Student: The site on this RES domain-containing protein from Pseudomonas is a helical surface where greasy side chains lie among charged ones. How does a minibinder cover the former while accommodating the latter?

Target sequence: MSKSFVRLDTFLSNDKKHIFSRCQFVFPSTTIGDYNQTTLTNTLIVAFEDLTTRLNKYHLKKCTLKNINTELPLLISHNIRNSCLPIGVESFDGDQAAFFLIEHEEKIALKPWNSNSITLENLSLLKFKHEIIITTEKLKKQKTFLTNHSST

Starting binder, 93 residues: RKYDNVDDMTLEELMKELGLSEEDLKEIADEFGLNYEDVKDDIYAMLKILFQEKEELKKIEGSQDKDDVRIVAKFNLRSQLKALAEELEKENQ

Predicted structure:
């Protein structure tokens, strides 16, 4: 399946001096991130590069279906860097996501900031990391294209 | 060719499977001020790890887009060569 969970739009500011992006993660059961929030594209690139670094060292914690509602918030409150979301990007503020090993399978646990419920999706950490890397490269290409055409 | 043991693969075979050319490797090394021939063995070790990750994802998904494999391989190689270059600079202090 070639469809990515990353929804992305990159554009010039009205005065053509700045390059902005909006970004959201779209999963079958829920979305993570506020697509109405924009950020400087460079800020998003830096956040995604940091996320990739964290994913390369990511520890999959074992968890049960019974405990996930407690374990996800505890993991994130202990250290925000345990999150598999971009850090320092306002559109993701308050959202929680992390990978767990549940019944011997890798799953991503998702909690939007405005939800009391946690959903689980079947997604491998390796696939998630590769999609983040592909998105990072896409952002860099979009930035270069818009930079080269901003003088018109 | 069978890829059950990555240690039996040549640099050229790893490059082919990852969609990387020698020009790609030289350009990335030059980006960080590294002499390609001096770091060729380090690159070989890095590509073995990248190949193993690529094959693991292939087992999960059943197929792979060659352009995506190349994009991810270049990204990860760039990151590791940057780290190597930074480590070498510290040794000169």

Tutor: It approaches with helix 4, which bears E53, E56, L57 and E61, and helix 5, which bears D68, I71, V72 and F75. All structures and outcomes here are computed predictions, untested by experiment. Each trial is compared with the parent sequence, the best design so far. Residues belong to the binder unless marked as the target's.

Student: What does E53N do? E53 rests against target L126 and forms a salt bridge with target K129.

Tutor: It is predicted to diminish binding greatly, and no reliable pose emerges. Asparagine is shorter and neutral, so losing the charge pair is the likely cause.

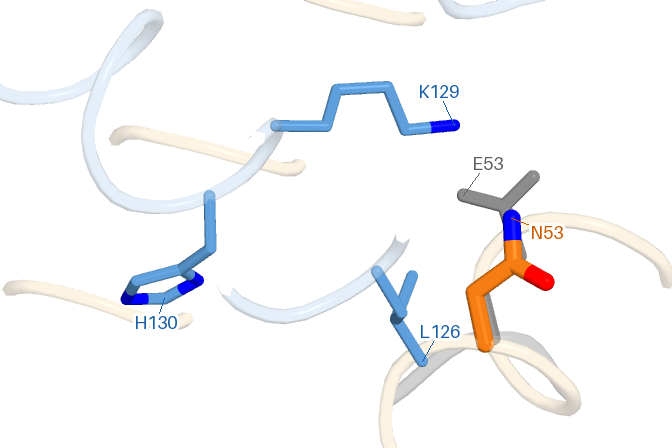
E53N near target L126, K129 and H130, with the old side chain gray, the new one orange and target residues blue. Each close-up shows one of several predicted models, with close polar atoms joined by dashes; the discussion ignores those that don't recur across predictions.

Student: And F51R in helix 4 with E87Y in helix 5? Neither original residue consistently touches the target.

Tutor: The pair ranks far lower, with the binder's placement uncertain. Interface contacts don't explain this; perhaps the binder's own fold suffers.

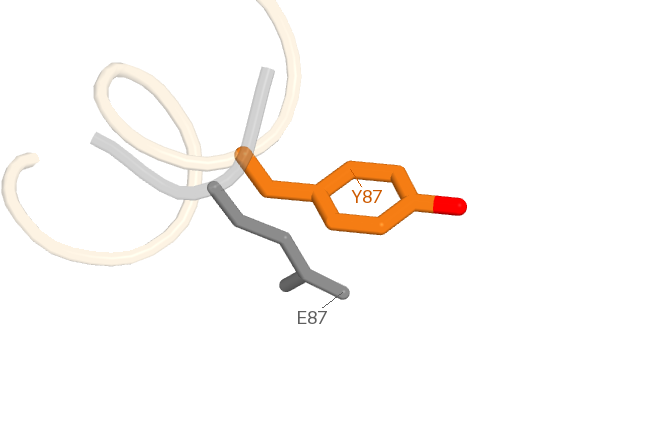
E87Y, overlaid on the parent sequence's pose, with no target residue close enough to draw.

Student: What about D68I, where the aspartate lies against target I134?

Tutor: That ranks higher and becomes the parent sequence. I68 keeps the contact with target I134, while V72 loses its own. A hydrocarbon neighbor probably suits isoleucine better than a carboxylate, which prefers water.

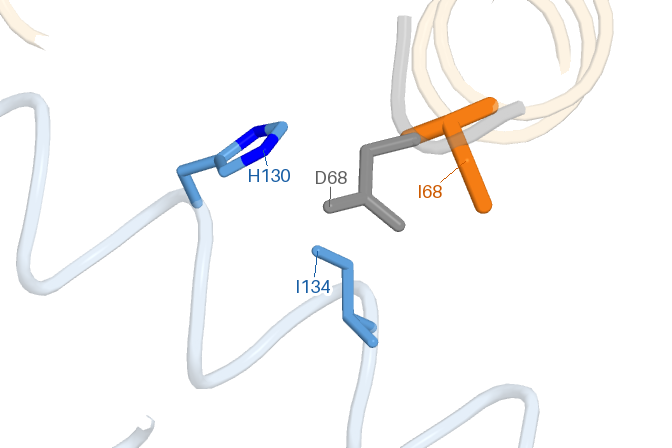
D68I beside target H130 and I134.

Student: Suppose L57W comes with F75I. L57 touches target L126 and H130, while F75 meets target T52, I133, T136 and E137.

Tutor: This variant is much less likely to bind, by the model, and has no dependable pose. Tryptophan may crowd one spot or isoleucine underfill the other; the trial cannot separate them.

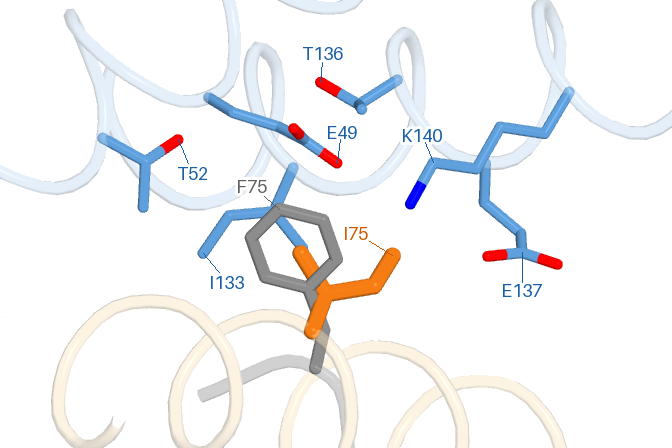
F75I among target E49, T52, I133, T136, E137 and K140.

Student: How about E53K with I68Y, changing the partners of target K129 and I134?

Tutor: Together they are predicted to diminish binding sharply. No trustworthy complex results. Lysine facing target K129 could be repelled, and tyrosine's share is unknown.

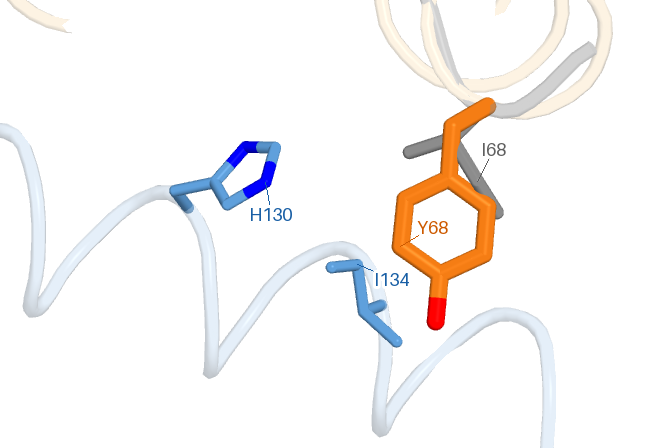
I68Y, overlaid on the parent sequence's pose, near target H130 and I134.

Student: S79, on helix 5, only grazes target T53 and N56. What happens with S79M?

Tutor: It is predicted to boost binding and is carried forward. M79 settles against target E49 and T52, suggesting that its long, flexible, nonpolar side chain covers surface that serine cannot reach.

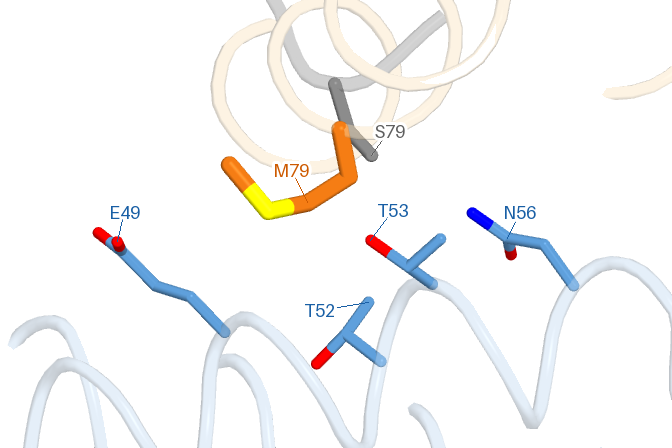
S79M with target E49, T52, T53 and N56.

Student: And E56K plus Q80F? E56 leans on target L126, and Q80, on helix 5, brushes target N56.

Tutor: The variant is predicted to bind much more weakly. The pose shifts, with K56 still on target L126 and F80 lacking a steady partner. Added positive charge near the target's lysines or an exposed ring could be responsible.

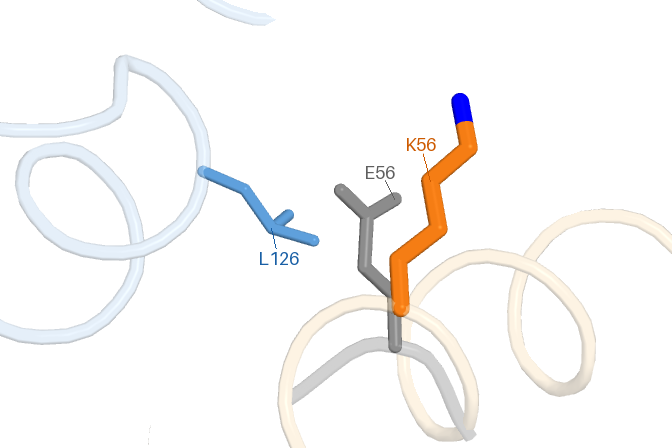
E56K next to target L126.

Student: F75 now touches target E49, T52, I133, T136 and E137. How does F75Y fare?

Tutor: It ranks far lower. Y75 retains these neighbors except target E49, which M79 also loses. The extra hydroxyl may lack room or a hydrogen-bond partner.

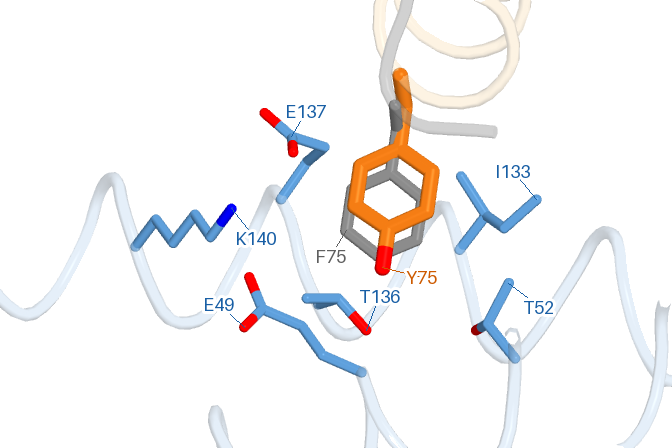
F75Y surrounded by target E49, T52, I133, T136, E137 and K140.

Student: What of I71R, where isoleucine sits against target E137?

Tutor: By the model, it is less likely to bind. R71 loses that contact and lies near target K141, so repulsion between positive charges is a plausible reason.

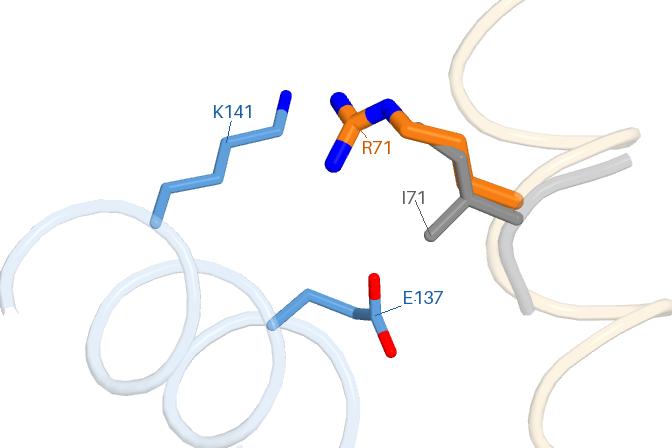
I71R near target E137 and K141.

Student: Take E13D with Q80K. E13, on helix 2, has no lasting target contact, and Q80 just reaches target N56.

Tutor: This design is predicted to bind more tightly, and both substitutions enter the parent sequence. K80 now rests against target N56, while D13 still has no steady partner. That hints at lysine's longer reach, but neither substitution is tried alone.

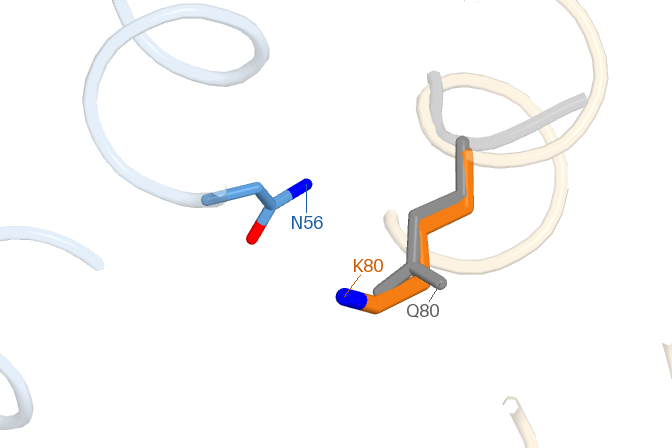
Q80K beside target N56.

Student: What about E61F with F75D? E61 forms a salt bridge with target K127, close to target E131, and F75 covers the patch around target I133.

Tutor: They rank far lower, leaving the pose unresolved. Losing a charge pair could hurt, as could replacing a well-packed ring with a small acid near the target's glutamates.

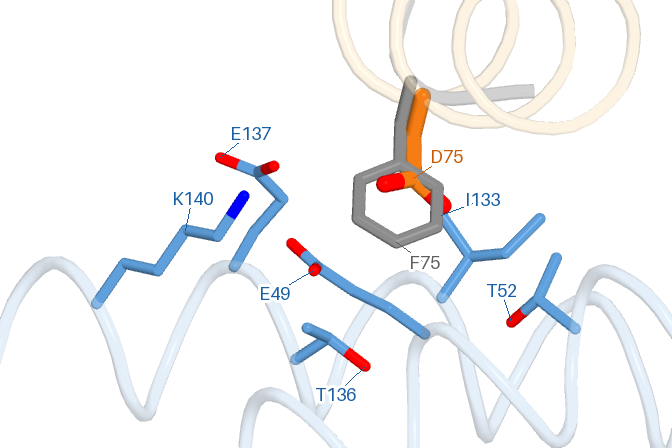
F75D, overlaid on the parent sequence's pose, among target E49, T52, I133, T136, E137 and K140.

Student: And L57Y alone, at the leucine touching target L126 and H130?

Tutor: It is predicted to diminish binding substantially. Y57 keeps both neighbors and adds target K127, and I60, E61 and V72 gain contacts. However, N76 on helix 5 loses its hydrogen bond to target N56 and its contact with target I133. The larger ring may disturb how the two helices sit.

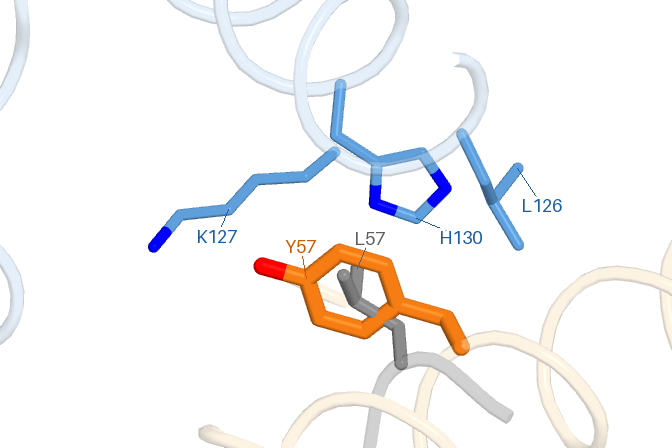
L57Y with target L126, K127 and H130.

Student: I68 now only skims target H130 and I134. What does I68E do?

Tutor: It ranks lower. E68 hydrogen-bonds to target H130 and lies against target I134, and E61, I71 and V72 gain contacts, but N76 loses both its partners. The gains may not repay that loss and the cost of drawing a charge out of water.

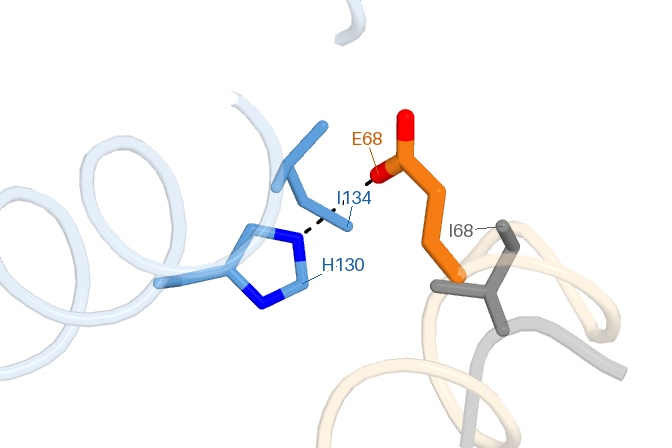
I68E alongside target H130 and I134.

Student: How about I68D at that same spot, with A83L? A83, on helix 5, lightly touches target T53 and K57.

Tutor: The model makes this pair far less likely to bind. D68 meets target I134, and L83 finds no stable contact. E61, I71 and V72 gain contacts, but N76 loses its partners and M79 leaves target E49. Aspartate's earlier showing suggests it contributes, though leucine may too.

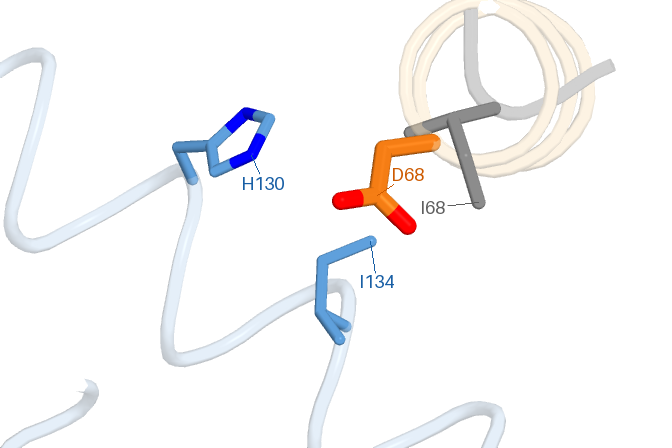
I68D near target H130 and I134.

Student: What happens with F75W, at the ring spanning target E49, T52, I133, T136 and E137?

Tutor: It is predicted to bind far more weakly. W75 touches the same residues, but N76 loses its contacts and M79 parts from target E49. The bulkier ring probably pushes neighboring positions away from the target.

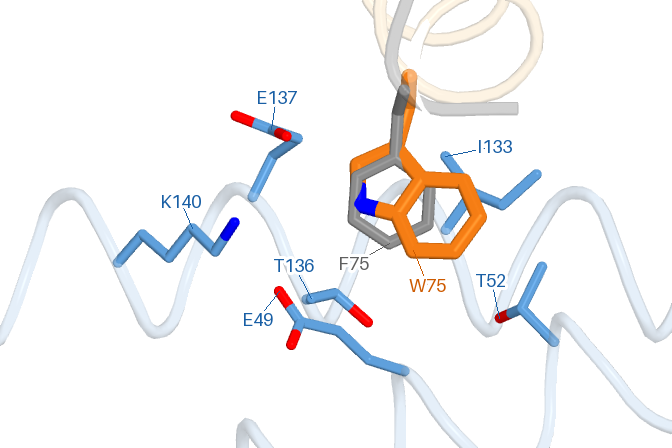
F75W amid target E49, T52, I133, T136, E137 and K140.

Student: And E53Q with V72A? E53 pairs with target K129, and V72 now rests on target I133.

Tutor: That combination ranks far lower and yields no convincing pose. Glutamine keeps glutamate's length without its charge, while alanine offers less nonpolar surface. Either could matter.

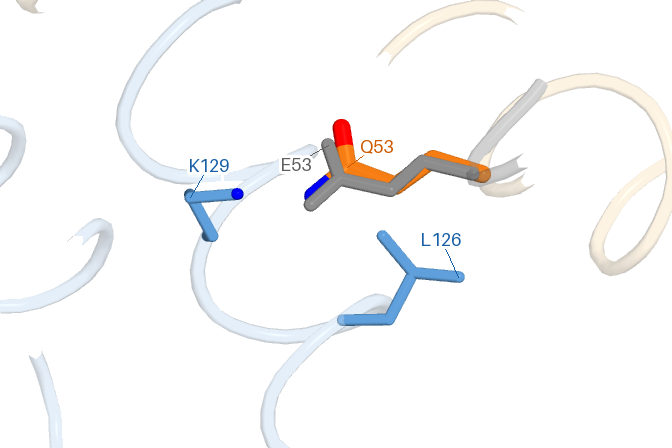
E53Q, overlaid on the parent sequence's pose, near target L126 and K129.

Student: What about I68Q, replacing the isoleucine in light contact with target H130 and I134?

Tutor: It is much less likely to bind, by the model. Q68 touches target I134, but N76 loses its partners and M79 leaves target T52. This fits a preference for a nonpolar residue here, although the contacts don't clearly explain why glutamine costs more than glutamate.

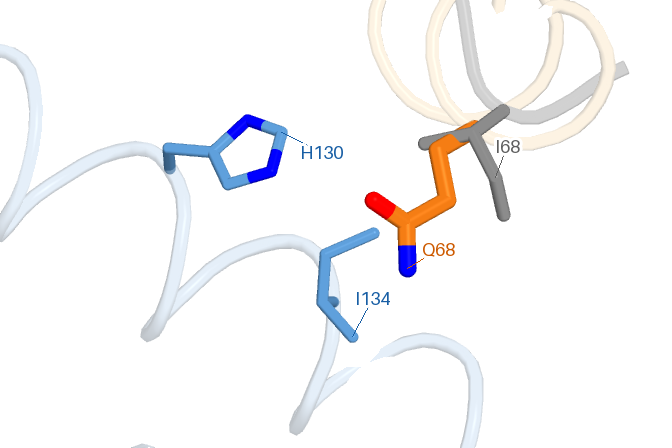
I68Q next to target H130 and I134.

Student: And E53K by itself, at the glutamate touching target L126 and bridging to target K129?

Tutor: It is predicted to diminish binding severely, and the binder cannot be placed reliably. As with asparagine, the salt bridge is no longer possible, and lysine probably adds repulsion.

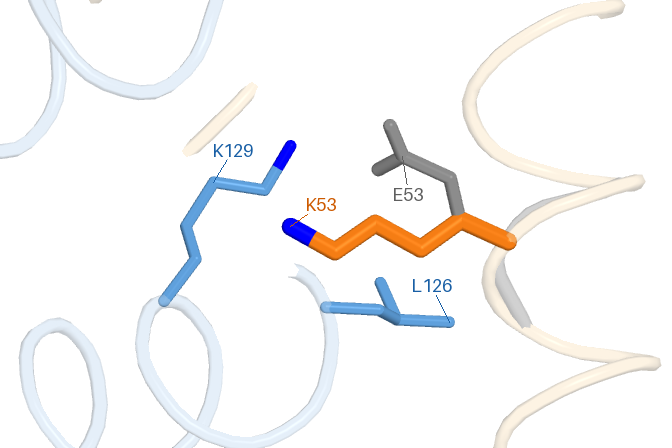
E53K, overlaid on the parent sequence's pose, beside target L126 and K129.

Student: Which design is best overall?

Tutor: The one carrying E13D, D68I, S79M and Q80K. It ranks far higher than the start, and its interface is predicted with confidence.

Final sequence: RKYDNVDDMTLEDLMKELGLSEEDLKEIADEFGLNYEDVKDDIYAMLKILFQEKEELKKIEGSQDKDIVRIVAKFNLRMKLKALAEELEKENQ

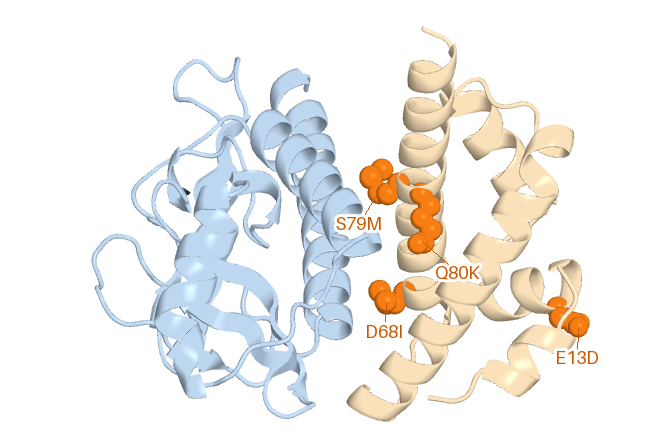
The final complex, with the target pale blue, the binder pale orange and side chains that differ from the start as orange spheres.

Student: So what does this target want from a binder?

Tutor: On helix 4, the predictions favor glutamate at 53 to pair with target K129, and leucine at 57 against target L126 and H130. E56 and E61 also contact the target, though neither is varied alone.

On helix 5, they favor phenylalanine at 75 on the patch around target I133, methionine at 79 reaching target E49 and T52, and nonpolar isoleucine at 68 and 71. V72 sits on target I133, while N76 and K80 engage target N56, and several lower-ranked variants lose N76's hydrogen bond.

They argue against removing or reversing the charge at 53, placing aromatic rings at 57, enlarging the ring at 75, and using acids or glutamine at 68 or arginine at 71. Extra contacts in one place seem to be a poor trade when they unseat helix 5 elsewhere.